# A minibinder for a phosphopantetheine-binding protein

The target is a phosphopantetheine-binding protein from Streptomycetaceae, possibly one domain of a longer chain.

Target sequence: MSSSSAEENTLRALFAEVLELEPESVGLDDDFFNLGGHSQSAIQLVVRIRSRLGVKLSVGDVFAEPTASGLATRLTRAPKASPSIRRLPRGETTT

Its site has two parts. One is a helical face, where Ile43 and Val47 lie near Arg48, Arg50 and a loop bearing Lys56. The other runs from Pro83 to Leu88, includes a short strand, and leads into the C-terminal tail. The 91-residue binder meets the first mainly with its second helix, and pairs its third strand with the second.

Starting binder: SMLERVAELLSELFKDKAKKNGLIIEFFALPRKNEIEVKIIHKKTGERKTVYYEALIKGDSDEAMEDLLLSMYEGVEDEAENFIKKVEERQ

Folding the sequences together gives this model.
Amino acid sequence: MSSSSAEENTLRALFAEVLELEPESVGLDDDFFNLGGHSQSAIQLVVRIRSRLGVKLSVGDVFAEPTASGLATRLTRAPKASPSIRRLPRGETTT
Amino acid sequence: SMLERVAELLSELFKDKAKKNGLIIEFFALPRKNEIEVKIIHKKTGERKTVYYEALIKGDSDEAMEDLLLSMYEGVEDEAENFIKKVEERQ
């Protein structure tokens, strides 16, 4: 039921990746939106969290708790992410 | 429908990103099939790729729409990146 330093460091790295910052420049308590985040980057962040950490976090969670430390705590209670789409075998590459 | 709204939101979300990467990305809801069709067009070469996604989520709640939107966003990002790499390898 507790967050780990690994999860916190993963979230700091994801903040940096999404915001195009150096990883060392993102502290555990830095506010995602004060670092330059906005609605679209919050979507990108949640997508990365779901894919890399396997948990179902919402965009609303980022607005409510916009720090790496705060989100790490929310991850301990988040449900597992599950597939919402299936890529179908049809379709083609054409010119 | 929820699929049509998701397709519209995806179009908005990808507009600038596609342009920066020399792409046009078009989204078409196919509600009767419960699918979204995605066309990715490389502007310079005219090469294109079409992919289809079936929605696995039932209902029309805000949570269902968000789940679908976020999953589609991830899937399209991956497809677009792979498409660019393959087109560039042929150049």

All structures here are computed, and every effect on binding is a judgment drawn from a modelled interface rather than a measurement. Each mutant is built on the current lead, the best design so far, and compared with it.

## Around the target's strand and loops

S71Y/F83T in the binder produces looser predicted binding than the current lead. Ser71, in the binder's second helix, hydrogen-bonds to target Ser84 and rests against Ile85. Tyrosine spreads along target Ser82 to Ile85, while binder Leu56 loses target Pro83 and binder Val51 loses target Arg87. The ring may crowd its neighbours, though F83T, which removes a marginal tail contact, could contribute.

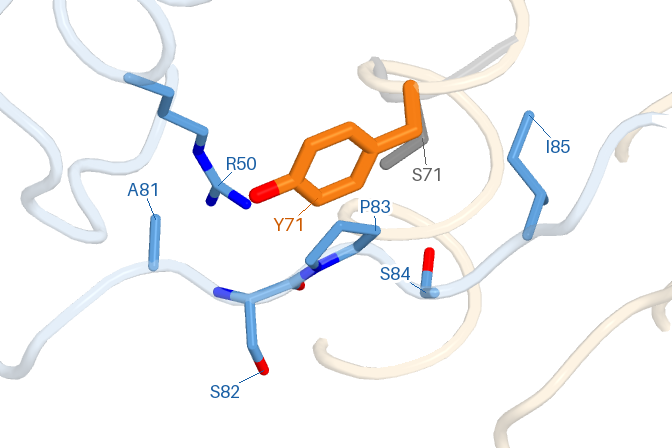
S71Y beside target Ser82 to Ile85, with the old side chain gray, the new one orange and target residues blue. The close-ups each come from a single predicted structure, whose polar contacts are dashed; only those that persist from model to model count as bonds in the text.

On this prediction, E35Y/E79L would leave binding about the same, so the current lead stays. The binder's Glu35, in the second strand, and Glu79, in the second helix, form salt bridges with target Arg90 and Arg87 respectively. Both bridges go, as does backbone pairing with the tail, although Tyr35 still touches target Leu88. These peripheral links appear dispensable.

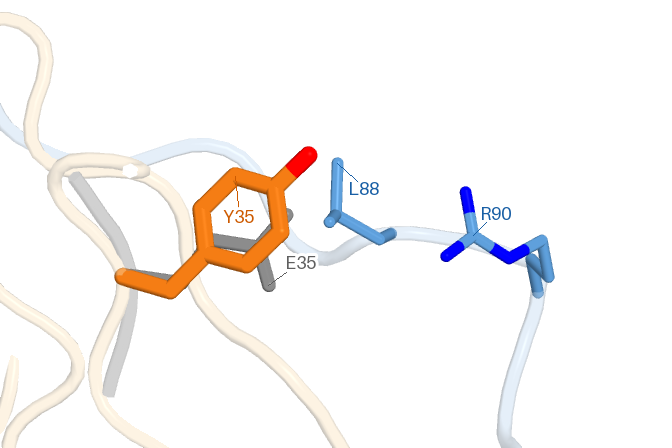
E35Y with target Leu88 and Arg90.

From what the model says, E63Y/M72T likely diminishes binding greatly. In the binder's second helix, Glu63 pairs with target Lys56 and Met72 lies against target Ile85. Tyrosine finds no lasting partner, and the shorter threonine hardly reaches Ile85. Losing either the charge pair or the hydrophobic cover could explain the result.

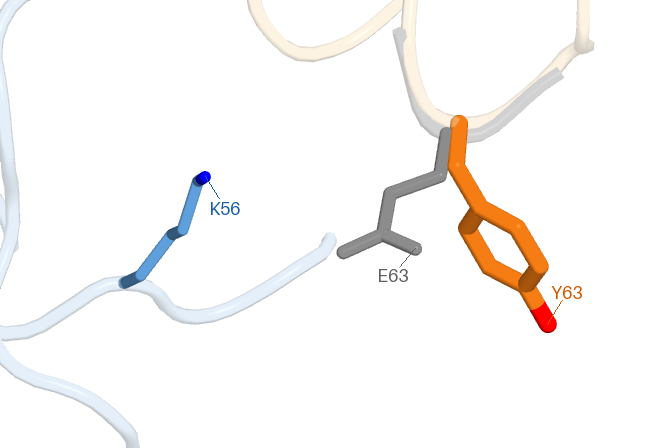
E63Y with target Lys56.

K17R/E35H/K49R/A55G gives looser predicted binding. Binder His35 keeps target Leu88 but not the bridge to Arg90, and tail pairing disappears. The binder's new arginines make little contact, and its position 55 only grazes target Ser84 before and after. E35Y/E79L tolerates similar losses, so the contacts do not explain this decline. Glycine might loosen the binder's third strand.

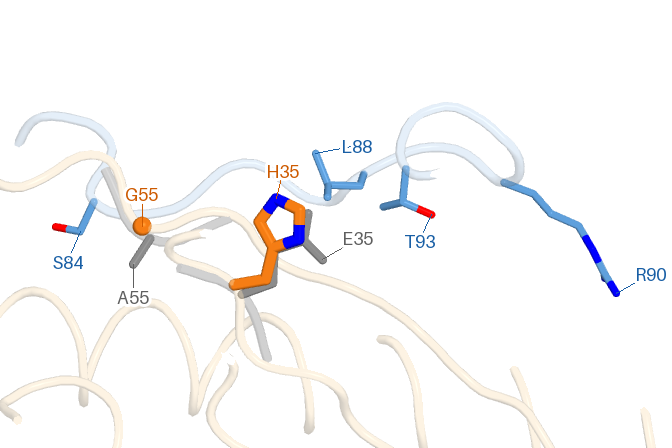
E35H and A55G with target Ser84, Leu88, Arg90 and Thr93.

## The helical face and the paired strand

E47D/K49N/L70F/E74K would make binding weaker on this prediction. Leu70, in the binder's second helix, sits against target Val47 and Arg50. Phenylalanine also reaches Ile43, Val46 and Val59, but binder Glu66 loses target Ser58 and Val59, and binder Tyr73 loses its hydrogen bond to target Gln44. Binder Lys74 gives up a hydrogen bond to target Ser51, while binder Asp47 and Asn49 engage the tail. The larger ring may gain its contacts by displacing others.

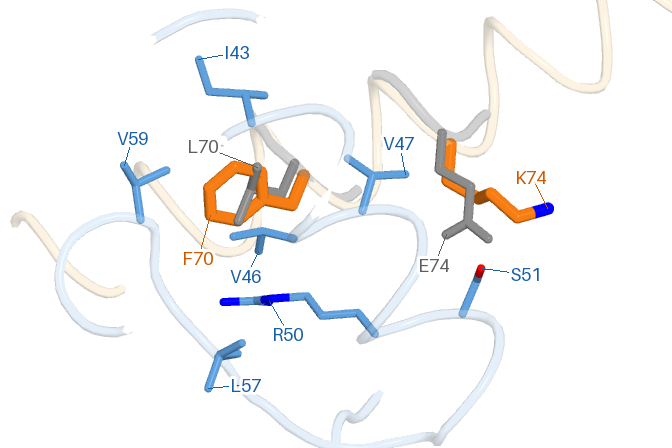
L70F and E74K with target Ile43, Val46, Val47, Arg50, Ser51 and Val59.

The model suggests that R48Q/E54D/L70I/E77Q sharply diminishes binding. It cannot place this mutant reliably, so only the old contacts offer clues. Binder Glu54 and Glu77 bridge to target Arg86 and Arg48, and the replacements shorten one acid and neutralize the other. They also alter binder Leu70 on the helical face and the binder's own Arg48 beside the tail, leaving no single cause.

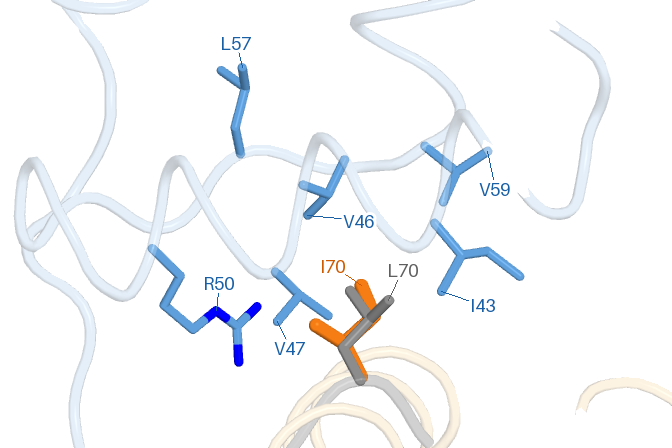
L70I with target Ile43, Val46, Val47, Arg50 and Val59.

Against the current lead, E54Q/L70F produces much looser predicted binding. In the binder's third strand, Gln54 keeps the backbone pairing with target Arg86, but an ordinary hydrogen bond replaces the salt bridge. Binder Phe70 again reaches target Val59 while binder Glu66 loses it. This drop exceeds that of the earlier L70F mutant, hinting that the charge at 54 matters, although their other replacements differ too.

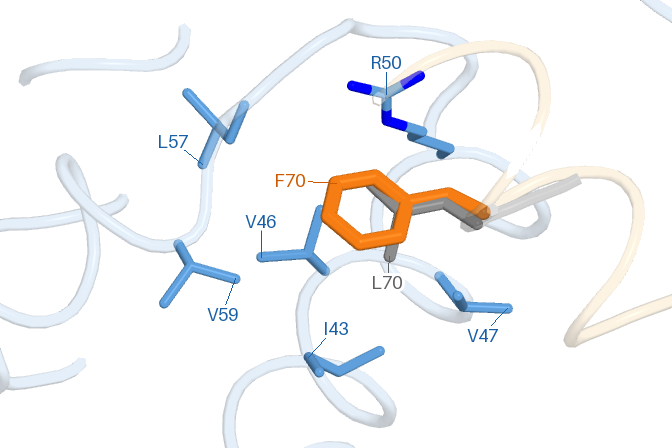
L70F among target Ile43, Val46, Val47, Arg50, Leu57 and Val59.

By this prediction, Y53K/D67V would make binding far weaker, and no dependable arrangement emerges. In the current lead, binder Tyr53 lies over target Ile85 and Arg87, while binder Asp67 bridges to target Arg50 and Lys56. Lysine would bring positive charge near an arginine, and valine cannot pair with either basic residue, so both parts of the site may suffer.

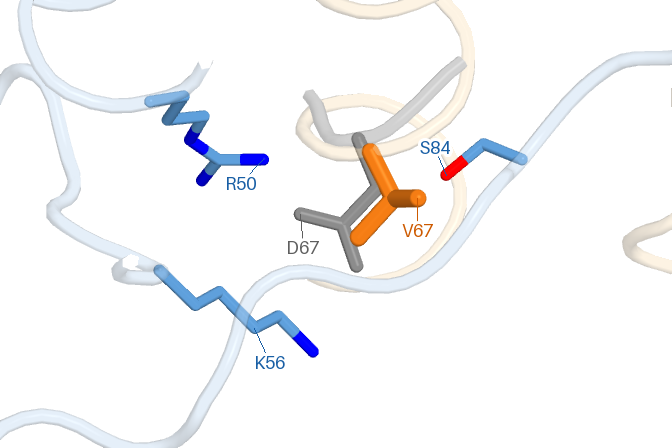
D67V, laid onto the earlier design's pose, with target Arg50, Lys56 and Ser84.

K17L/E66D likely diminishes binding severely, according to the model. Binder Glu66 touches target Ser58 and hydrogen-bonds to the backbone of Val59. Aspartate keeps the charge but makes neither contact, plausibly because it is one carbon shorter. Leu17, in the binder's first helix, has no steady target partner.

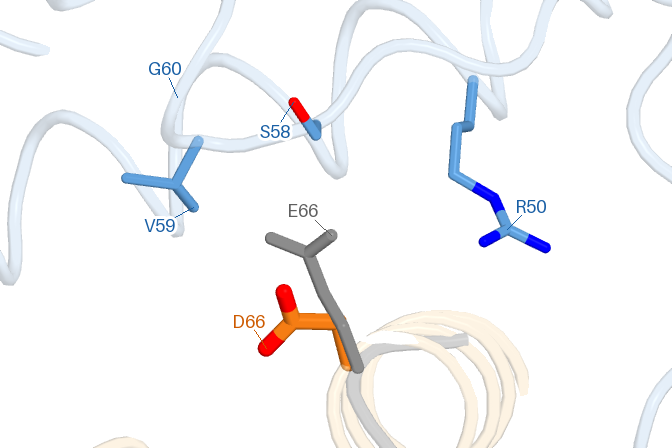
E66D with target Arg50, Ser58, Val59 and Gly60.

Y52D/E66K produces far looser predicted binding, with no trustworthy placement on the target. Tyr52, in the binder's third strand, pairs with the backbone of target Leu88 and packs against Leu88, Arg90 and Gly91. Aspartate is a poor strand former, and lysine at binder position 66 reverses the charge near target Arg50 and Lys56. Either could be harmful.

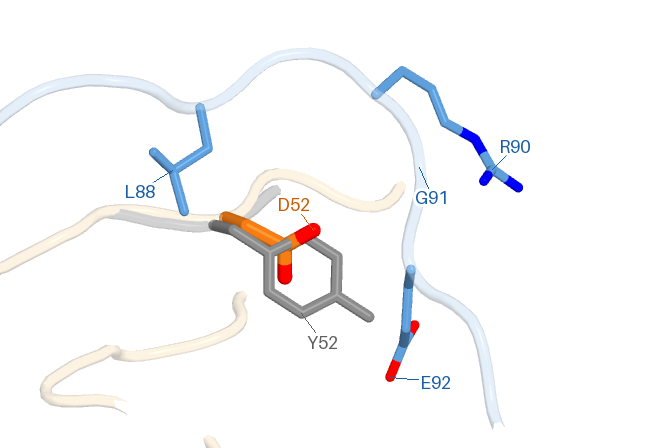
Y52D with target Leu88, Arg90, Gly91 and Glu92.

On this prediction, L30I/T50A/E54L/E74V would make binding much weaker. Binder Leu54 preserves the backbone pairing and the contact with target Leu88, but cannot form a salt bridge to Arg86. Binder Val74 keeps only target Val47, binder Glu77 loses its bridge to target Arg48, and binder positions 30 and 50 leave the tail. As with E54Q, backbone pairing seems insufficient without the acid.

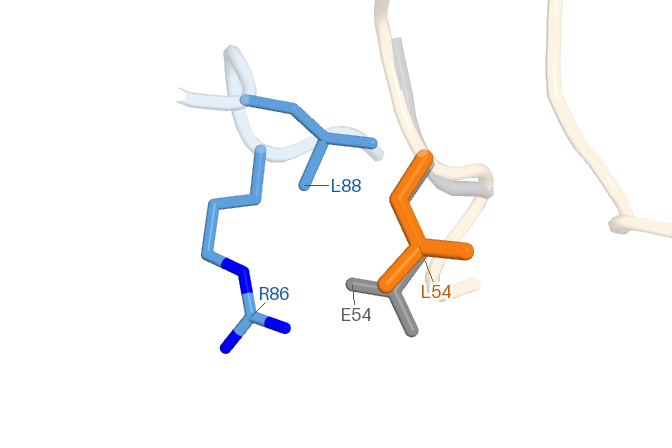
E54L with target Arg86 and Leu88.

The model indicates that E35A/V51Y/E54D/L56A likely diminishes binding greatly, and it settles on no reliable complex. Leu56, in a binder loop, covers target Pro83 to Arg86, a surface alanine could hardly fill. Binder Asp54 may fall short of target Arg86. The replacements at binder positions 35 and 51, beside target Leu88 and Arg87, further blur the cause.

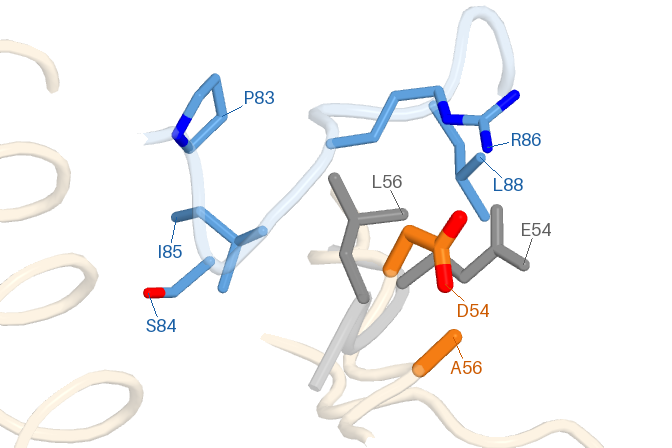
E54D and L56A, laid onto the earlier design's pose, with target Pro83 to Arg86 and Leu88.

## The rim of the helical face and the tail

K17L/V76T produces tighter predicted binding and becomes the current lead. Leucine removes the binder lysine that sits near the like-charged target Arg48, and binder Tyr73 gains a hydrogen bond to target Gln40. Neither new side chain makes steady target contact. Relief of repulsion is plausible, but V76T may share the credit. Since K17L appears here too, the earlier K17L/E66D decline points to E66D.

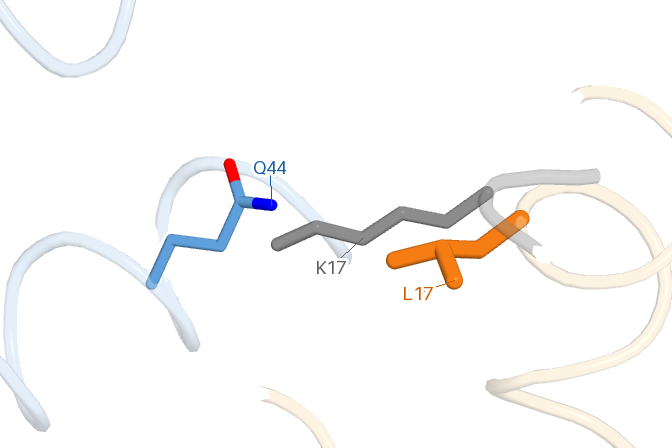
K17L with target Gln44.

Y52L/E74F would make binding far weaker on this prediction, and its position on the target is uncertain. The replacements remove the binder's tyrosine beside target Leu88 and put a bulky ring where binder Glu74 touches target Val47. Crowding at the helical face is possible, but the two effects cannot be separated.

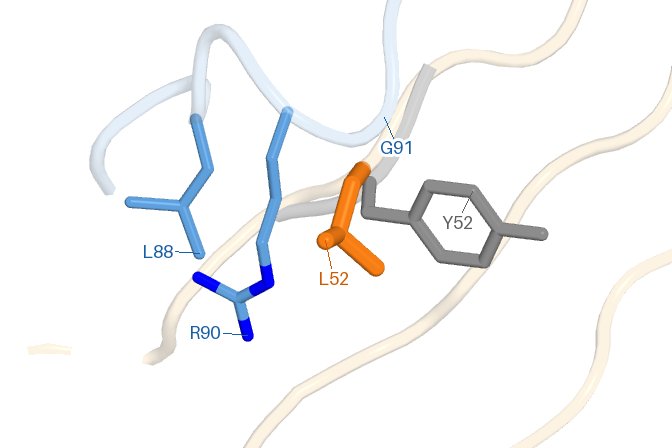
Y52L with target Leu88, Arg90 and Gly91.

From what the model says, E47H/T50E/I57N/E79D likely has little effect on binding, and it is not carried forward. The binder's third strand lets go of target Glu92, Thr94 and Thr95. Binder Asn57 only brushes target Ser84, while binder Asp79 retains the bridge to target Arg87. Again, the tail seems to contribute little.

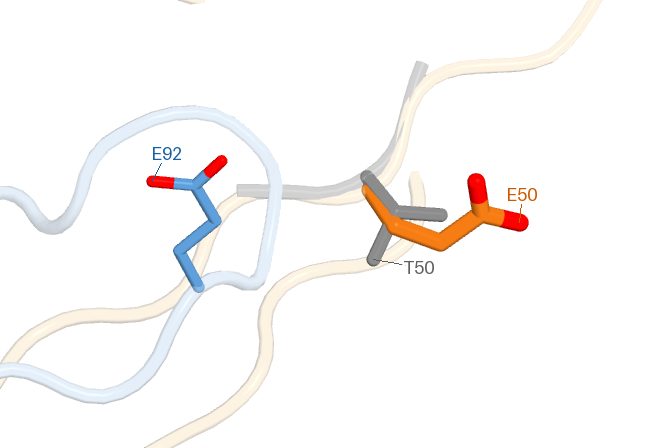
T50E with target Glu92.

Compared with the current lead, R48H/V51Y/L68S/E74L produces looser predicted binding. Binder His48 adds hydrogen bonding to target Thr94, binder Tyr51 keeps target Arg87, and binder Leu74 touches target Val47 and Ser51. These contacts do not account for the decline. Position 68 hardly meets the target, so serine there might instead weaken the binder's own packing.

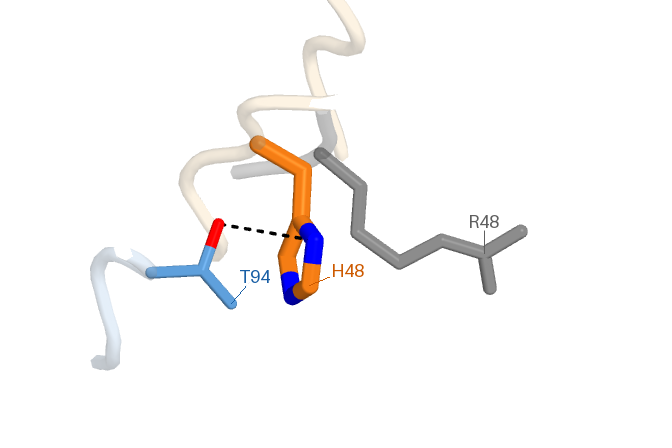
R48H with target Thr94.

On this prediction, Y52T/I57V/E74G/K86A would make binding stronger, and it becomes the current lead. Binder Thr52 keeps the backbone pairing and packing with target Leu88, although the tail contacts go. Threonine favors strands, which may explain why it is tolerated where mutants with aspartate or leucine fare poorly. Binder Val57 still touches target Ser84, now joined by packing from binder Ser71. Binder Gly74 largely withdraws from target Val47, and binder Ala86 has no steady partner. No single replacement can be credited.

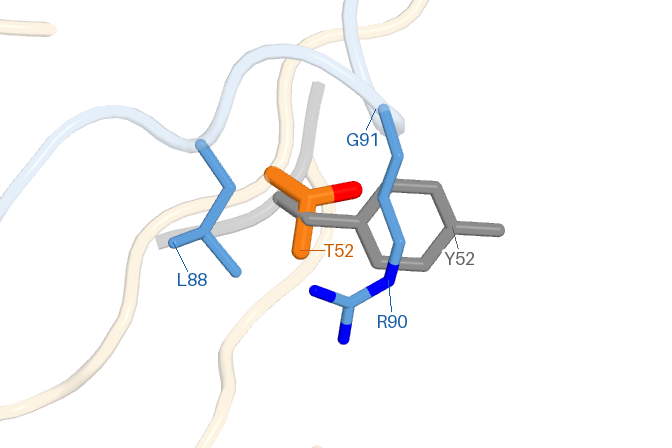
Y52T with target Leu88, Arg90 and Gly91.

## The interface as a whole

The best design carries K17L/V76T and Y52T/I57V/E74G/K86A. Its interface is modelled with confidence, and its predicted binding is far better than that of the starting design.

Final binder: SMLERVAELLSELFKDLAKKNGLIIEFFALPRKNEIEVKIIHKKTGERKTVTYEALVKGDSDEAMEDLLLSMYGGTEDEAENFIKAVEERQ

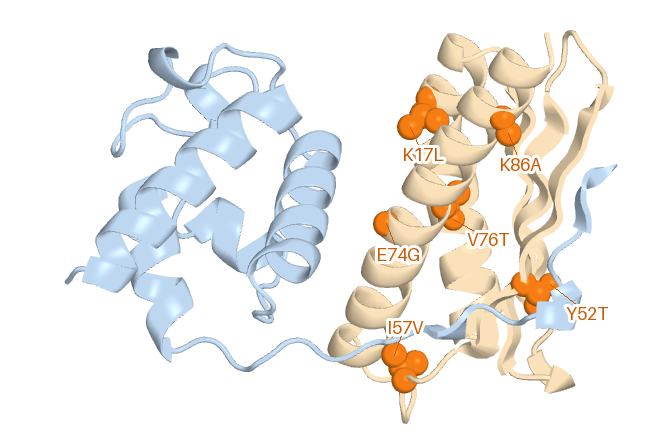
The final complex, with the target pale blue, the binder pale orange and side chains that differ from the start as orange spheres.

The predictions favor a binder that holds both parts of the site, though the combined replacements make each residue's role an inference. Along the target's strand, they favor backbone pairing from binder positions 52 and 54, with a strand-friendly residue at 52 and a full-length glutamate at 54 for target Arg86. Binder Tyr53, Leu56 and Met72 supply hydrophobic cover for target Ile85, beside a small serine at 71.

On the helical face, the predictions favor binder Leu70 and Tyr73 against target Ile43 and Val47, surrounded by acids. Binder Glu63 and Asp67 meet target Lys56 and Arg50, binder Glu77 meets target Arg48, and binder Glu66 needs its length to reach the backbone of target Val59.

They argue against shortening or neutralizing these acids, placing positive charge near target Arg48, or adding aromatic bulk at binder positions 70, 71 and 74. Contacts with the tail from target Arg90 onward, and the salt bridge to target Arg87, appear optional.